Student: The target is the WH1 domain of human Sprouty-related, EVH1 domain-containing protein 2: THPDDDSYIVRVKAVVMTRDDSSGGWFPQEGGGISRVGVCKVMHPEGNGRSGFLIHGERQKDKLVVLECYVRKDLVYTKANPTFHHWKVDNRKFGLTFQSPADARAFDRGVRKAIEDL

The starting antibody Fv, numbered sequentially along each chain, is: VH: EVQLVQSGAEVKKPGASVKVSCKASGYTFTIYQMHWVRQAPGQGLEWIGGIQPLNGEAKYRRKFQGRVTMTADTSTSTVYMELSSLRSEDTAVYYCTRVALLGGGVIFDYWGQGTLVTVSS VL: DVQVTQSPSSLSASVGDRVTITCRSSQSQDDGNGKNNLSWYLHKPGKAPQLLIYGASRRASGVPDRFSGSGSGTDFTLTISSLQPEDFATYYCLQLYKQLFTFGQGTKVEIK

Modelled complex:
Amino acid sequence: THPDDDSYIVRVKAVVMTRDDSSGGWFPQEGGGISRVGVCKVMHPEGNGRSGFLIHGERQKDKLVVLECYVRKDLVYTKANPTFHHWKVDNRKFGLTFQSPADARAFDRGVRKAIEDL
Amino acid sequence: EVQLVQSGAEVKKPGASVKVSCKASGYTFTIYQMHWVRQAPGQGLEWIGGIQPLNGEAKYRRKFQGRVTMTADTSTSTVYMELSSLRSEDTAVYYCTRVALLGGGVIFDYWGQGTLVTVSS
Amino acid sequence: DVQVTQSPSSLSASVGDRVTITCRSSQSQDDGNGKNNLSWYLHKPGKAPQLLIYGASRRASGVPDRFSGSGSGTDFTLTISSLQPEDFATYYCLQLYKQLFTFGQGTKVEIK
């Protein structure tokens, strides 16, 4: 998926984190680099003519898409600390470690706005 | 150039406590777990426990529960392991080690140089 | 509580020998997802341990081809196809089970 720059309602730098249940911890996604992550307006995945929202992340060093998660009304969002947030959709767990508390708050607001606008 | 640099050797009496530090550099400190492993003379490696600096959560091997505390100081990129009520069998080289997820497996990818803790009367 | 038993506990070998070390766990390492939470480490006196094999069979970066791992479930093997002078060391398997790590007792490989 290749969202246009104009489609982002929020975009911040973060490290994409992966949950490993066998060890009970969070780990940086393989490669561990900084990604540009955001919430962007897209065509709804069901194709019903309505807009949807995608949480999208692209690793800076190689432009690889490392995070894709459609926003749903049942998304459960947790602010674990000022720079680490995680959420769950359909039993899939996602996490981000932000560069600053301000970036984390901005991302949180973007996700909440997206949920509100569904 | 990930580096884990541990504090120097310690000599302690039975019943005392020891606090070993592990200063990390060359990577983003908060996003990796830090664990501790020891080796007593003539013995194998023994996992003690670990901490995730990202959220401060720690887990310990049952035999150390109640005697060990691991903490992280993100401002100095340093993890501490404190072991209390020391006994002679706690004499060992203590290693800090970074924990990573690689190809779906959890591994210890970088190690400190080790800290000798000697417990004797 | 998981027990992890390596065998042999020690062995003597010559440069060029094929060496096989086994690791047996009291609990299956198959987590239902095809993942094996078993790794192998090399440890020399005065040095920190070094990762050799992860995921039961995958070589860590920079580890020579002579090292290989195999196995699943409860039984795992580390093989050194042609022992080199730098391979005289103690080898440990490491299991992760229910958020706890357990090392095997170690296998000391000594020069004959």

All structures and binding changes here are computed predictions, unconfirmed by measurement.

What does heavy-chain L54V + light-chain Q99K do?

Tutor: The design ranks about the same, so the start is kept. Valine retains leucine's backbone hydrogen bond to target N81 and its contact with F84. Lysine, like glutamine, pairs backbones with target S22 and lies against S23 and G24. Backbone bonds can survive a change of side chain, which may explain the tolerance.

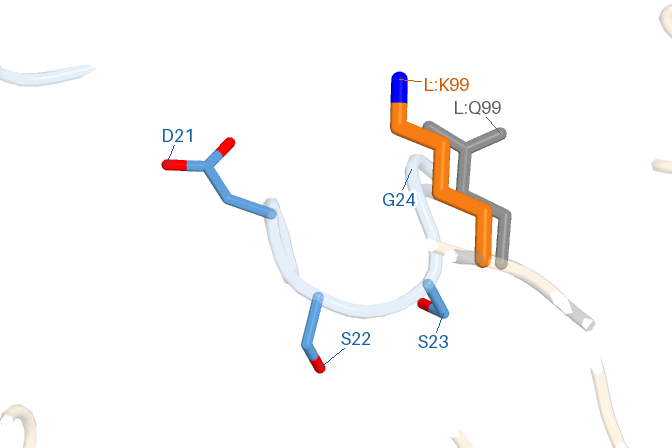
Light-chain Q99K beside target D21 to G24, with the old side chain gray, the new one orange and target residues blue. The close-ups each come from a single predicted structure, whose polar contacts are dashed; some don't hold up in repeat predictions, and the text doesn't count them.

Student: What about heavy-chain I31V + Q33P?

Tutor: This is predicted to stabilize the complex and becomes the best design so far. Valine keeps target M17, P28 and T97 but loses V15, while proline takes glutamine's place against target F27. Light-chain N37 gains a hydrogen bond to target S22. Proline's nonpolar ring may suit the aromatic F27, but neither mutation is tested alone.

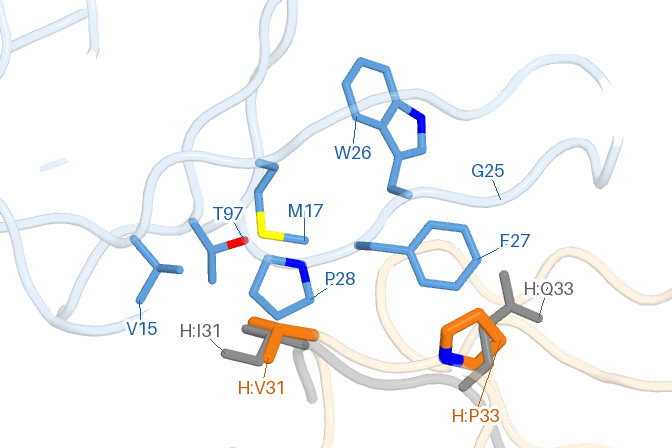
Heavy-chain I31V + Q33P with target V15, M17, F27, P28 and T97.

Student: And light-chain D31N + N33H + N37L?

Tutor: The ranking hardly moves, and the mutations are dropped. Light-chain N31 and L37 only graze target S22, and position 33 stays off the target. The bond from light-chain N37 to target S22 goes, as does a salt bridge from light-chain K35 to target D20. A new hydrogen bond from light-chain Q99 to the target D21 backbone may compensate.

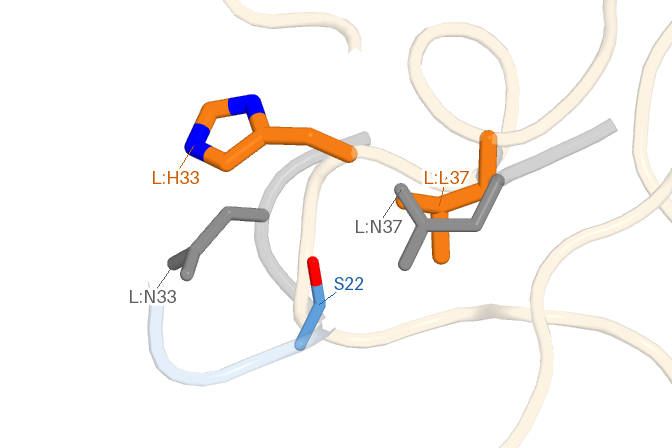
Light-chain N37L + N33H with target S22.

Student: How does heavy-chain G103R + light-chain D31N fare?

Tutor: It ranks about level and is not kept. Glycine's backbone bond to target E30 disappears, and neither new residue holds a target contact. Other polar links to target D20 and S22 are lost, while heavy-chain Y32 gains one to the target G31 backbone.

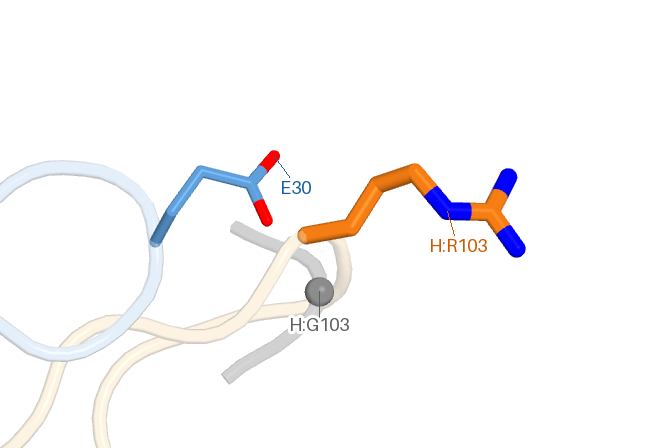
Heavy-chain G103R with target E30.

Student: What happens with heavy-chain L54V + light-chain D31N?

Tutor: It ranks higher, and both mutations carry forward. Valine keeps target N81 and F84 but gives up leucine's contacts with W26 and T97; light-chain N31 makes no lasting contact. Heavy-chain Q52 gains a bond to the target G24 backbone and contact with G25, and heavy-chain V31 reaches target V15. Perhaps the smaller residue lets its neighbours settle. Both mutations also appeared in neutral designs, so the credit is uncertain.

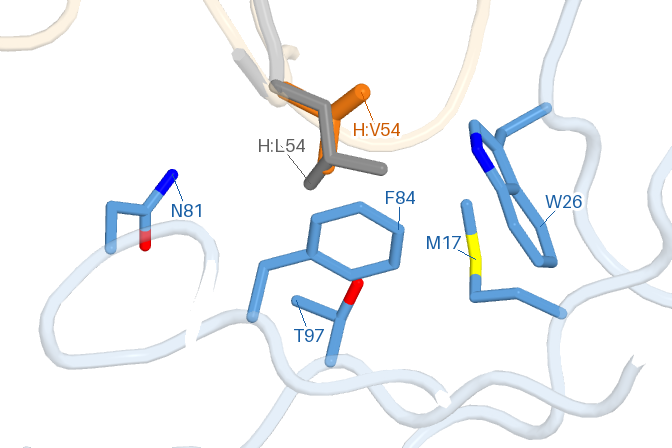
Heavy-chain L54V with target W26, N81, F84 and T97.

Student: And heavy-chain V99L + light-chain Q99M?

Tutor: The pair is predicted to destabilize the complex and is discarded. Leucine still meets target F27, and methionine keeps glutamine's contacts with target S22 to G24, so the direct contacts do not explain it. Elsewhere, the contacts just gained by heavy-chain V31 and Q52 vanish.

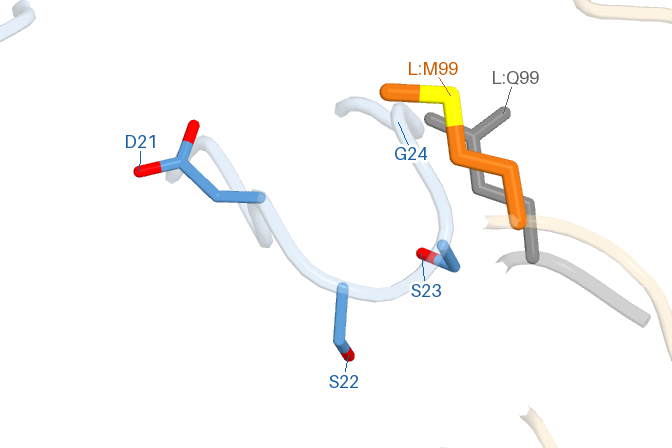
Light-chain Q99M with target D21 to G24.

Student: What comes of heavy-chain Q52F + V54H + light-chain N33Y?

Tutor: It ranks lower, leaving the best design so far in place. Phenylalanine rests against target M17, W26 and F84 but cannot make glutamine's hydrogen bonds to the G24 and W26 backbone. That loss may outweigh histidine's added bonds to target N81 and T97. The tyrosine does not engage the target.

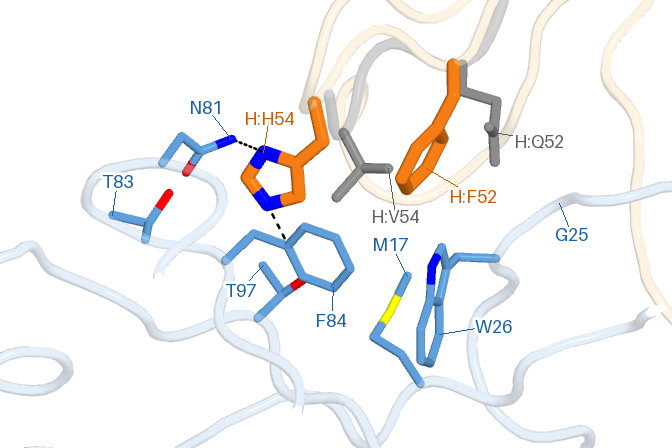
Heavy-chain Q52F + V54H with target M17, W26, N81, F84 and T97.

Student: How about heavy-chain V31F + G104K + light-chain L96H?

Tutor: This ranks slightly higher and becomes the best design so far. Phenylalanine covers the same largely nonpolar patch as valine, target V15, M17, P28 and T97, perhaps more fully. Histidine keeps leucine's contacts with target S22 and S23 and adds a hydrogen bond to S22. Lysine loses glycine's faint touch on target D20. No single mutation can claim the gain.

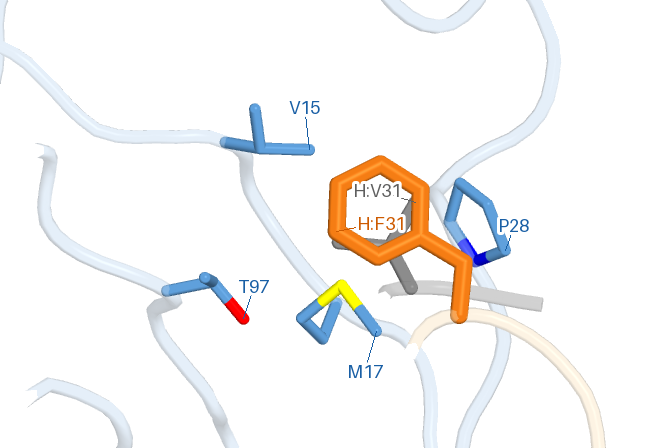
Heavy-chain V31F with target V15, M17, P28 and T97.

Student: What does heavy-chain A58T + light-chain H96L do?

Tutor: The ranking is essentially unchanged, so neither is adopted. Heavy-chain position 58 remains out of contact. Leucine loses histidine's bond to target S22, but light-chain N37 forms one instead, suggesting that the histidine is dispensable.

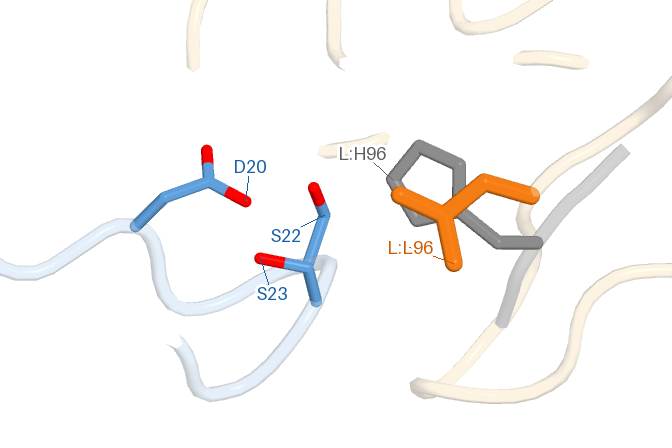
Light-chain H96L with target D20, S22 and S23.

Student: And heavy-chain G103R + light-chain Q99G?

Tutor: The design ranks lower and is set aside. Arginine forms a salt bridge with target E30, which glycine only brushed. Light-chain G99 keeps the backbone bond to target S22 but loses glutamine's contacts with S23 and G24. Lost packing and a more flexible loop may cost more than the salt bridge returns.

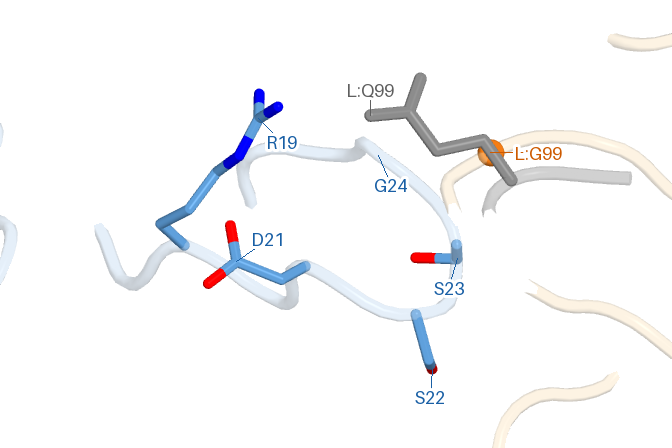
Light-chain Q99G with target R19 and D21 to G24.

Student: What about heavy-chain L101Y + light-chain Q99H?

Tutor: These are predicted to destabilize the complex and are dropped. Tyrosine contacts target D20 and F27 as leucine did. Histidine preserves glutamine's contacts and adds a bond to the target D21 backbone. The contacts leave this decline unexplained.

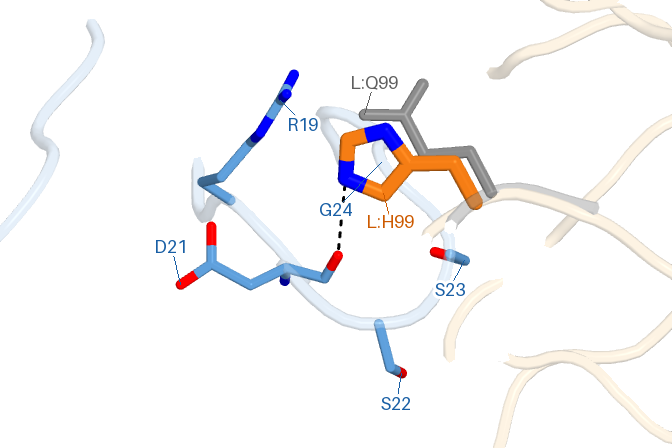
Light-chain Q99H with target R19 and D21 to G24.

Student: How does heavy-chain Q52N + light-chain N37A fare?

Tutor: It roughly ties with the best design so far, which stays. Asparagine loses glutamine's packing against target G25 and W26 but bonds to the G24 and W26 backbone, suggesting that either amide can serve. Alanine gives up only a marginal contact with target S22.

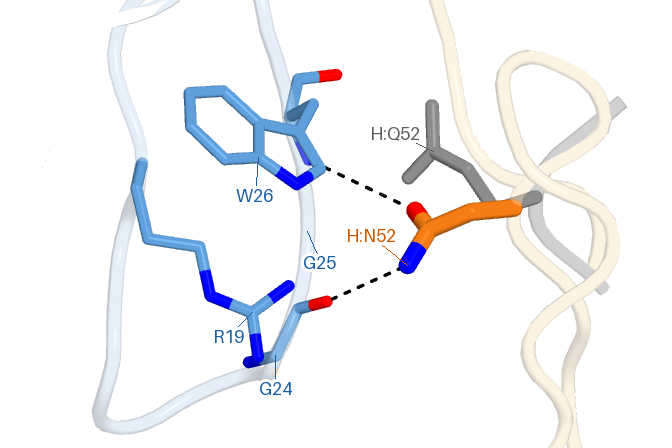
Heavy-chain Q52N with target R19, G24, G25 and W26.

Student: And heavy-chain P33E + P53I?

Tutor: It ranks far lower and is discarded. Glutamate still lies against target F27, and position 53 stays off the target. Heavy-chain Y32 loses target P28, and heavy-chain Q52 trades target W26 for G24. A charge against a nonpolar ring may be costly, and replacing both prolines may alter the loops.

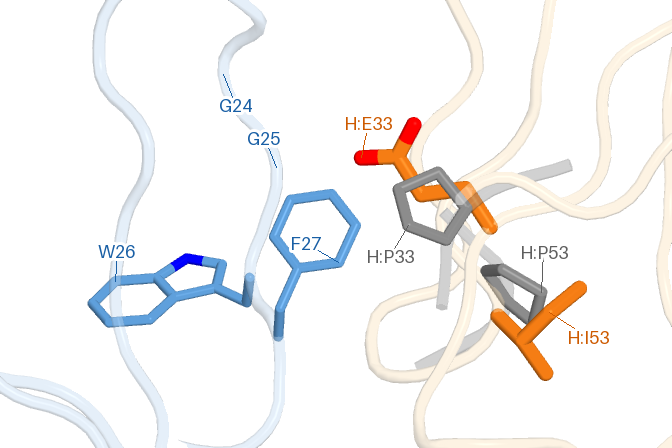
Heavy-chain P33E + P53I with target G24 to F27.

Student: What happens with heavy-chain V54W + N55F + L101W?

Tutor: They are predicted to destabilize the complex greatly, and none is kept. Heavy-chain W54 bonds to target N81 and touches P82, but loses valine's backbone bond and its contact with F84. Heavy-chain F55 reaches target M17 and F84, where asparagine only skimmed A80. Heavy-chain W101 retains target D20 and F27. The added bulk may displace the loop beside target N81.

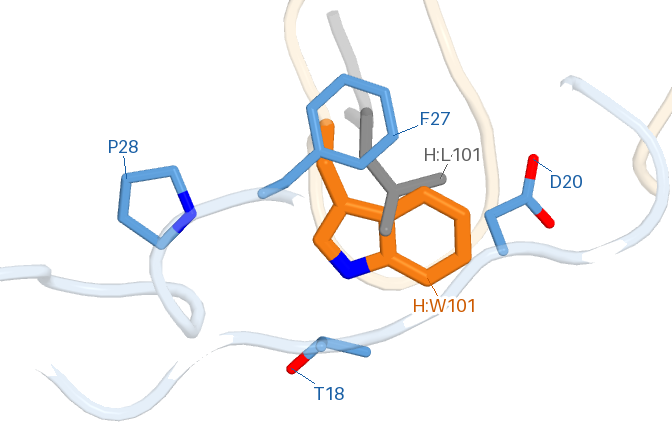
Heavy-chain L101W with target T18, D20, F27 and P28.

Student: Which design is best overall?

Tutor: The one carrying heavy-chain I31F + Q33P + L54V + G104K and light-chain D31N + L96H. It ranks far higher than the start, with a confidently predicted interface: VH: EVQLVQSGAEVKKPGASVKVSCKASGYTFTFYPMHWVRQAPGQGLEWIGGIQPVNGEAKYRRKFQGRVTMTADTSTSTVYMELSSLRSEDTAVYYCTRVALLGKGVIFDYWGQGTLVTVSS VL: DVQVTQSPSSLSASVGDRVTITCRSSQSQDNGNGKNNLSWYLHKPGKAPQLLIYGASRRASGVPDRFSGSGSGTDFTLTISSLQPEDFATYYCLQHYKQLFTFGQGTKVEIK

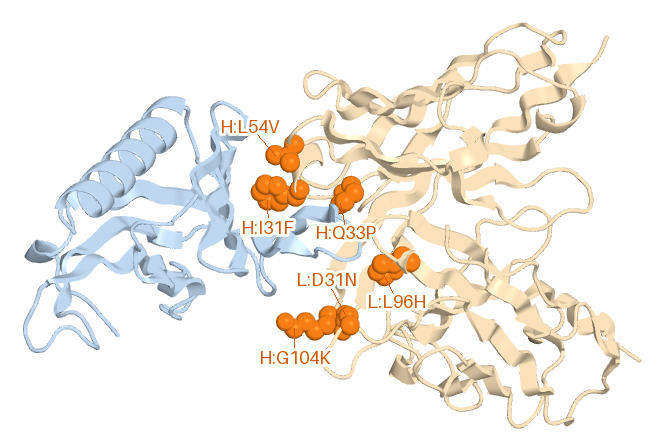
The final complex, with the target pale blue, the binder pale orange and side chains that differ from the start as orange spheres.

Student: What does this target want from a binder?

Tutor: The predictions favor nonpolar heavy-chain residues on its exposed strands: position 31 over target V15, M17, P28 and T97, and heavy-chain P33, V99 and L101 around target F27. They also favor an amide at heavy-chain 52 for the target W26 backbone, and a compact residue at heavy-chain 54 that touches target F84 while its backbone bonds to N81. Along target S22 to G24, light-chain 99 suits glutamine or possibly lysine, and light-chain 96 histidine or leucine.

The warnings come from combined mutations, so each is tentative. Avoid glutamate at heavy-chain 33, aromatic residues at heavy-chain 52, 54, 55 and 101, and glycine, methionine or histidine at light-chain 99.